# Designing a minibinder for a NUDIX domain-containing protein

The target was a NUDIX domain-containing protein from Mollicutes.

Target sequence: MKIGNTIIENGIKDNEKIKQRTTVRAIILYKDRVLMLYSEKYNDFIFPGGGIKKDETHEEALKRELYEEVGARKVEVIKLLGYIEEKRHGISGSDSVYNQKSYYYICKIGQIGEPNFVGREKEDVLKAKYVDIDDVIKHNSKIIKDKNHQQKGFKTVLLRENRALEYIKDTYFKNNL

Starting binder sequence: MIIEMFLKGYESVEVEIYKLSDGLYKLNVTVKEKGKTKSAPKKIPSLDNEEILKAVDKALEEIKKQ

A model of the two together, with the target as the first chain:
Amino acid sequence: MKIGNTIIENGIKDNEKIKQRTTVRAIILYKDRVLMLYSEKYNDFIFPGGGIKKDETHEEALKRELYEEVGARKVEVIKLLGYIEEKRHGISGSDSVYNQKSYYYICKIGQIGEPNFVGREKEDVLKAKYVDIDDVIKHNSKIIKDKNHQQKGFKTVLLRENRALEYIKDTYFKNNL
Amino acid sequence: MIIEMFLKGYESVEVEIYKLSDGLYKLNVTVKEKGKTKSAPKKIPSLDNEEILKAVDKALEEIKKQ
Repeated sequence: MKIGNTIIENGIKDNEKIKQRTTVRAIILYKDRVLMLYSEKYNDFIFPGGGIKKDETHEEALKRELYEEVGARKVEVIKLLGYIEEKRHGISGSDSVYNQKSYYYICKIGQIGEPNFVGREKEDVLKAKYVDIDDVIKHNSKIIKDKNHQQKGFKTVLLRENRALEYIKDTYFKNNL
Repeated sequence: MIIEMFLKGYESVEVEIYKLSDGLYKLNVTVKEKGKTKSAPKKIPSLDNEEILKAVDKALEEIKKQ
């Protein structure tokens, strides 16, 4: 189920090279808390997850990303909550434009151990944290409005994540009575 | 192993976990609140995510009583 309309970043030119990307995101809930990755570099929160590798199922990608980012040794994929589509520039300063589809799955993790981040840059900037869901939305909203936070593509990513967080509040918490 | 949390009412919440000789795990929750540091220990039978989170909640309840 598509969650809202496609989020389109301003300023995309008609003749820019467009790349397709599919990601999976894990929603891990405990009471009013959600497991997020905090970036020290960007001072924001994103869902655990990432791109799907060639020949990888969504479940395989979720398990791999959760092992790497959270240290999860046991992962159960419960259900697909929905997906969000976005069109934006790449974060790394590339002139490429991404048409990205991000699938959000309710997951349960069992045994955890130490994270196994791939690449030293990720180890330096990302930490998994349990966070009150209202506080994540509030924090990311402040970062979205921060005038010093003007990198291409970045605002759209946070708009996507906050949309997912609001959707979880409205559908999962309100309707799981 | 160290787990950080961002929870209402706390400046920081840090959970340190290590294995004991009897096969259990010691979980030490340290919080910073209004410039003061408080902690409470717990023992848990496994590194299961829900076991950890339940123990953290019990430790936070104890810290509130200190």

All structures and binding effects described here came from computation, not from measurement.

## The first strand and its neighboring contacts

The first mutant combined F6M and L47K. In the binder's first strand, F6 had packed against target F45 and V131 and formed backbone hydrogen bonds with Y130 and D132, while loop residue L47 had bonded to the backbone of target I112. The pair was predicted to strengthen binding, and the mutant became the parent sequence. M6 kept the old contacts and added target D135, whereas K47 only grazed the target. Binder K8 also gained a salt bridge to D134. This comparison alone could not divide the credit.

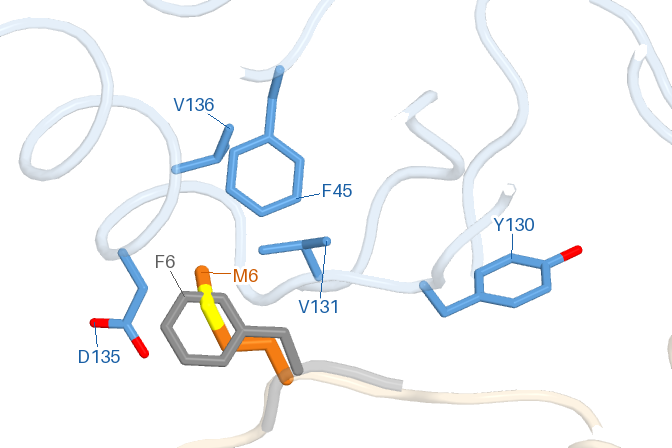
F6M beside target F45, Y130, V131, D135 and V136, with the old side chain gray, the new one orange and target residues blue. Dashes in these pictures mark polar contacts in a single prediction; the text follows the consensus of the predictions, so the two can differ.

Next came K47R and D57Y. K47 had brushed target G110, Q111 and I112; D57, in the binder's helix, had hydrogen-bonded to target Y30 and formed salt bridges with K31 and R33. The mutant scored far below the parent sequence. No reliable bound arrangement emerged, so its contacts were unknown. Removing an acid from between two basic partners was a plausible but untested cause.

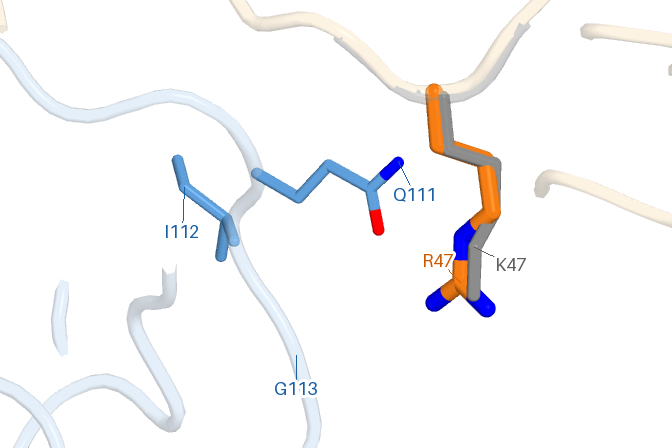
K47R near target Q111, I112 and G113, with the mutant superimposed on the parent's pose.

M6F restored the original ring where methionine had packed against target F45, V131 and D135. Predicted binding was much weaker. Phenylalanine retained the same partners and backbone bonds, so the contacts did not explain the loss. With K47 present, methionine was clearly preferred, perhaps because a flexible chain fitted more comfortably than a rigid ring.

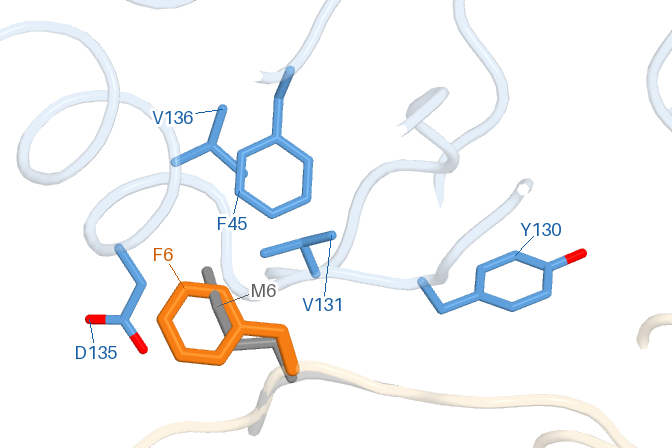
M6F among target F45, Y130, V131, D135 and V136.

L7V shortened a binder loop residue that had rested against target R33. It was predicted to destabilize the complex severely. Valine hardly reached R33 or D135, and neighboring M6 lost its contact with D135. Leucine's extra length probably helped it lie along the arginine's hydrocarbon stem.

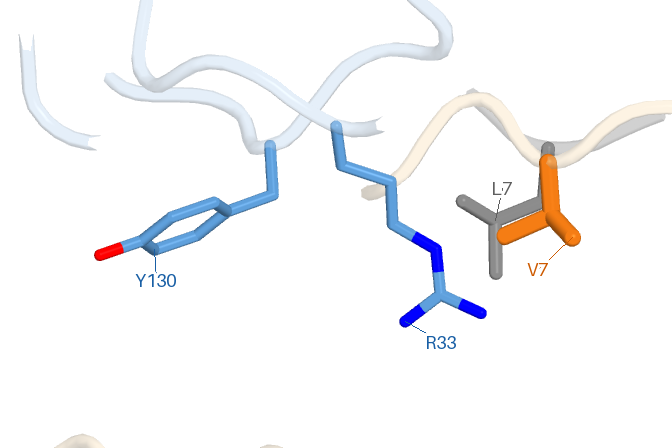
L7V beside target R33 and Y130.

## The helix and the loop before it

K54I replaced a helix lysine that had only skimmed target Y30. Predicted binding was essentially unchanged, and the parent sequence was retained. Isoleucine did pack against the ring, but binder N49 lost contact with target I112 amid other small shifts. A new hydrophobic contact thus brought no evident net benefit.

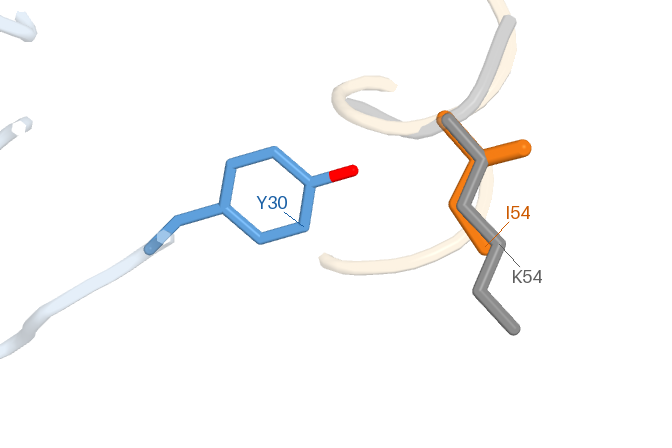
K54I next to target Y30.

D48N removed the charge from a loop residue that had lain at the edge of contact with target G110 and Q111. This mutant scored above the parent sequence and replaced it. N48 packed against G110, binder K47 formed a backbone hydrogen bond with I112, and K8 gained a salt bridge to D132. A neutral amide is easier to shield from water than a carboxylate, which may have let the loop settle closer.

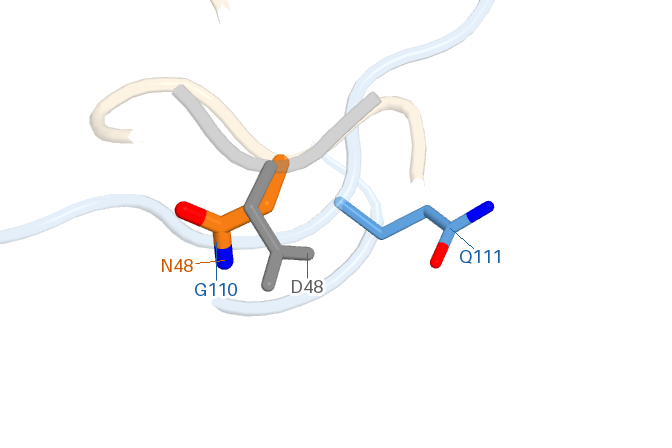
D48N beside target G110 and Q111.

L53P altered a helix leucine that had packed against target Y30 and Y130. The mutation was predicted to weaken binding. Proline still touched both tyrosines, but binder N49 lost its contact with I109 and K8 its salt bridge to D132. Lacking a backbone NH, proline may have distorted the helix.

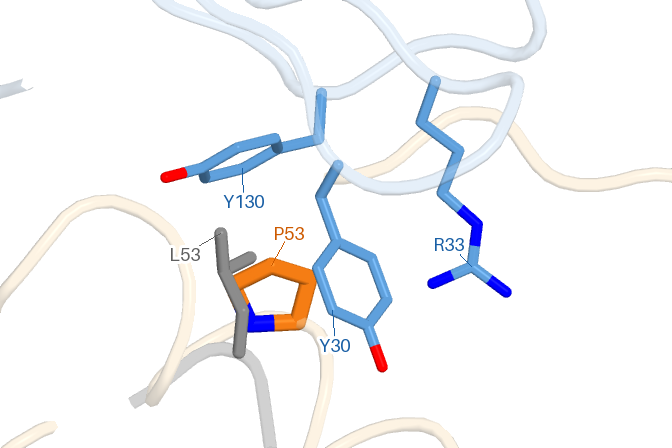
L53P with target Y30, R33 and Y130.

## The edges of the interface

E4A, N48T and E50W were introduced together. Strand residue E4 had formed salt bridges with target K127 and K129, N48 had packed against G110, and helix residue E50 had lacked a steady partner. Predicted binding was far weaker. A4 touched K129 without either salt bridge, T48 made only glancing contact, and W50 reached target Y30. The lost charge pairs were a likely cost, although no mutation was isolated.

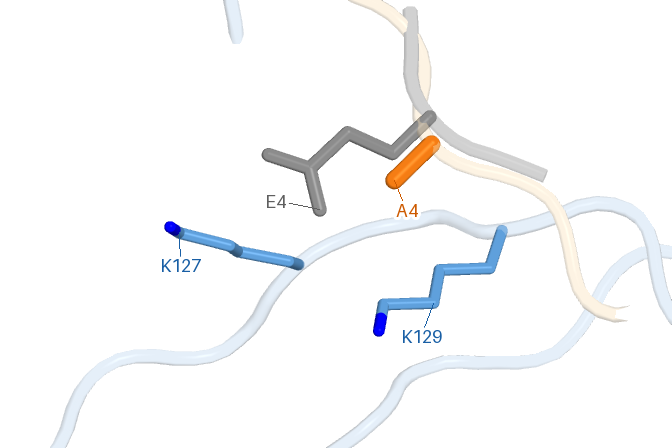
E4A facing target K127 and K129.

N49H and E50M changed adjacent helix positions. N49 had packed against target I109 and Y130, hydrogen-bonding to Y130 and the G110 backbone; E50 had no lasting contact. The mutant scored below the parent sequence. H49 preserved those interactions and added I112, and M50 touched Y30, but binder N48 lost its packing on G110. The larger residues may have displaced the loop, though the contacts gave no clear explanation.

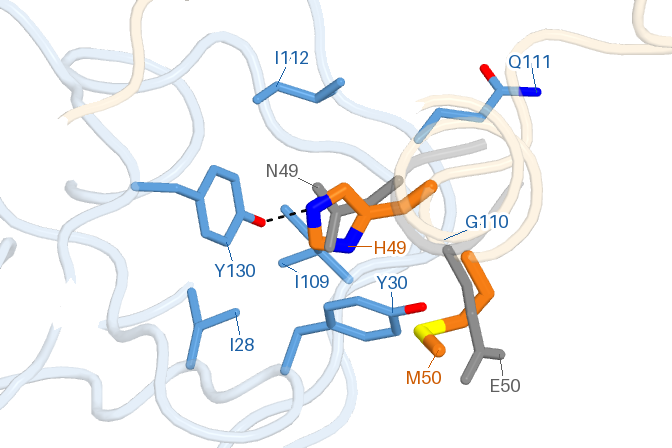
N49H and E50M near target I28, Y30, I109, G110, Q111, I112 and Y130.

K42A trimmed a residue in the binder's fourth strand that had no persistent target contact. The mutant scored about level with the parent sequence and was not adopted. Alanine also stayed clear of the target, consistent with a position contributing little to recognition.

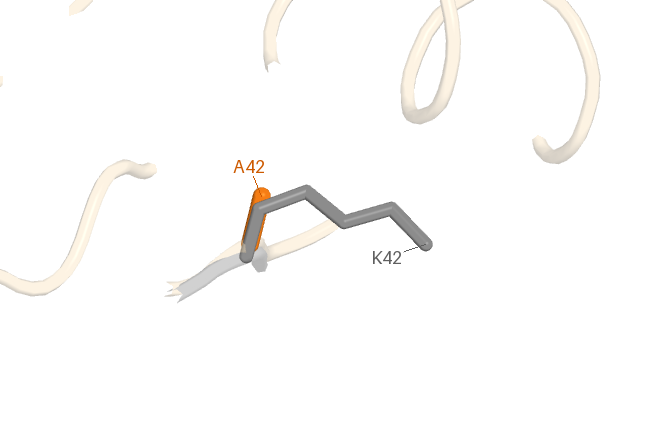
K42A, with no target residue close enough to draw.

Another mutant carried L7Y, K8H and L60V. L7 had packed against target R33, loop residue K8 had formed salt bridges with D132 and D135, and helix residue L60 had grazed R33. Together the mutations were predicted to weaken binding greatly. Y7 still met R33, H8 offered only a hydrogen bond to D135, and V60 lost contact. Binder M6 also lost its backbone bond to D132. Mostly uncharged histidine was probably a poor substitute for lysine beside these acids, but the other mutations could have contributed.

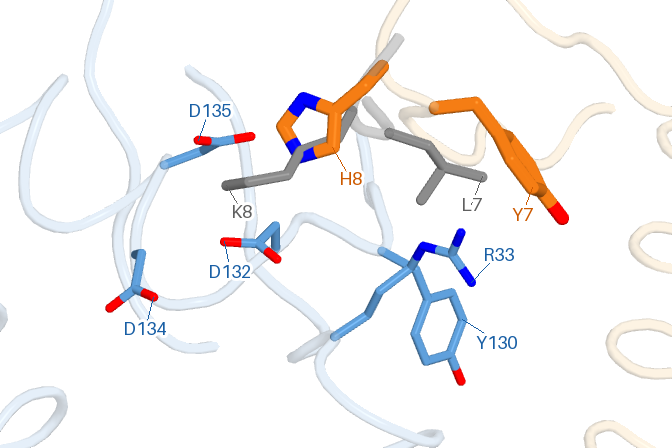
K8H and L7Y near target R33, Y130, D132, D134 and D135.

## The helix face

I52G removed a helix side chain that had packed against target I112. The complex was predicted to be much less stable. Glycine made no steady contact, and binder E4 lost its salt bridge to K127. The mutation probably both uncovered a hydrophobic patch and loosened the helix, since glycine forms helices poorly.

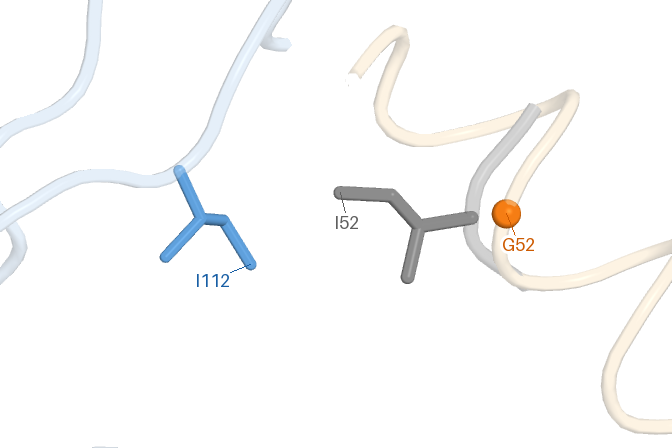
I52G opposite target I112.

K54A shortened the helix lysine that had lightly touched target Y30. It was predicted to weaken binding. The A54 backbone hydrogen-bonded to Y30, but binder D57 lost its own bond to that tyrosine, and K47 lost its backbone bond to I112. Because isoleucine had been tolerated here, side-chain bulk seemed more important than charge.

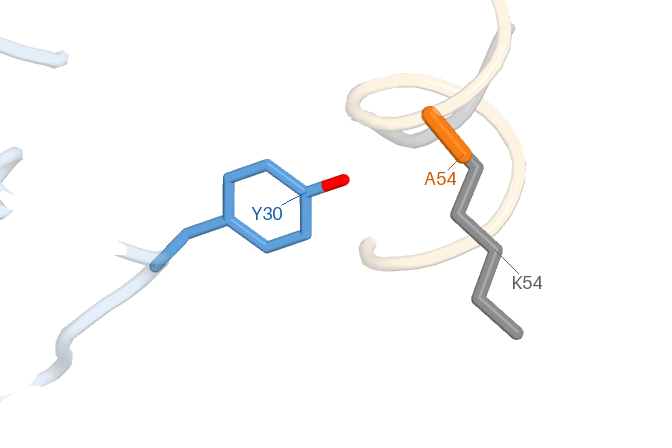
K54A next to target Y30.

## The strands and outlying positions

E4P and E50I replaced the glutamate paired with target K127 and K129 and the one without a steady partner. The mutant scored far below the parent sequence. P4 merely packed against K129, I50 touched Y30, and the backbone bond between binder K47 and target I112 disappeared. Proline removed the charge and may also have disturbed the strand.

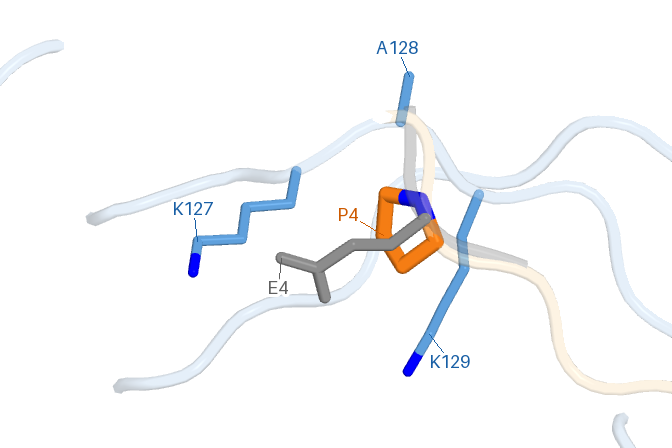
E4P beside target K127, A128 and K129.

M1R and E4Y both lay in the first strand, where M1 had packed against target I112 and E114, and E4 had paired with the two lysines. Predicted binding was again much weaker. R1 scarcely reached E114, while Y4 lay against both lysines without salt bridges. Every mutant lacking E4 had now fared badly, suggesting that its charge mattered, although each had carried other mutations.

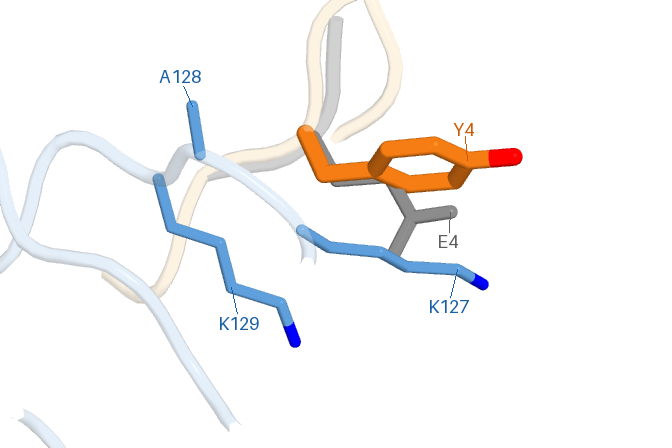
E4Y beside target K127, A128 and K129.

Y18K, K42A and E51L changed the binder's second strand, fourth strand and helix, respectively, at positions without steady target contacts. The combination was predicted to stabilize the complex and became the parent sequence. None of the new residues engaged the target either, so contacts did not explain the gain. K42A alone had been neutral, pointing to the other mutations or the combination, possibly acting through the binder's own fold.

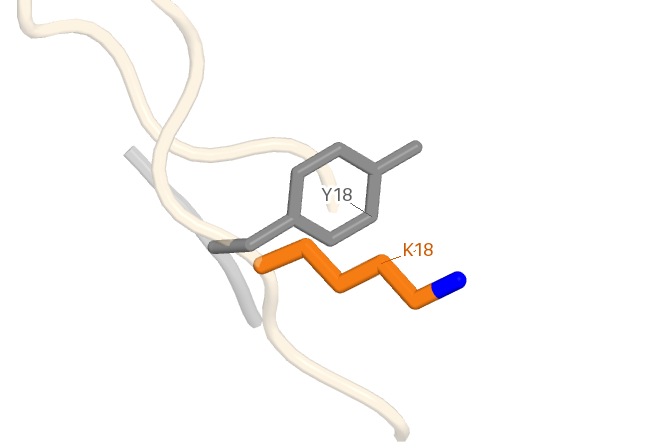
Y18K, with no target residue close enough to draw.

## What the target wants from a binder

The best design carried F6M, Y18K, K42A, L47K, D48N and E51L. It scored far above the starting binder, and its interface was predicted with confidence.

Final binder sequence: MIIEMMLKGYESVEVEIKKLSDGLYKLNVTVKEKGKTKSAPAKIPSKNNELILKAVDKALEEIKKQ

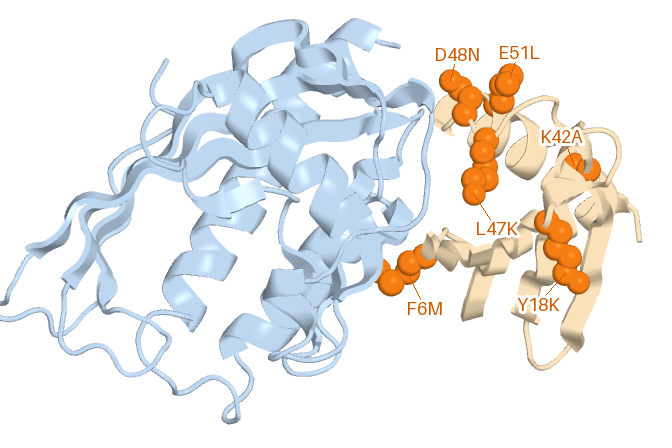
The final complex, with the target pale blue, the binder pale orange and side chains that differ from the start as orange spheres.

Along the binder's first strand and adjoining loop, the predictions favored methionine at position 6, against target F45 and V131, with backbone bonds to Y130 and D132. They also favored leucine at position 7, against R33. Combined mutations gave less direct support for complementary charges: binder E4 facing target K127 and K129, K8 near the target's aspartates, and D57 facing K31 and R33.

Around the helix, the predictions favored neutral N48 beside target G110, hydrophobic I52 against I112, L53 against Y30 and Y130, and a side chain larger than alanine at position 54. Binder N49 remained hydrogen-bonded to target G110 and Y130.

The changes to avoid, by these predictions, were phenylalanine at position 6, shortening L7, glycine or proline on the helix's contact face, and combinations that sacrificed salt bridges. Hydrophobic residues at position 50 reached target Y30 but appeared only in mutants that scored below their parent, so an added contact was not in itself evidence of a better design.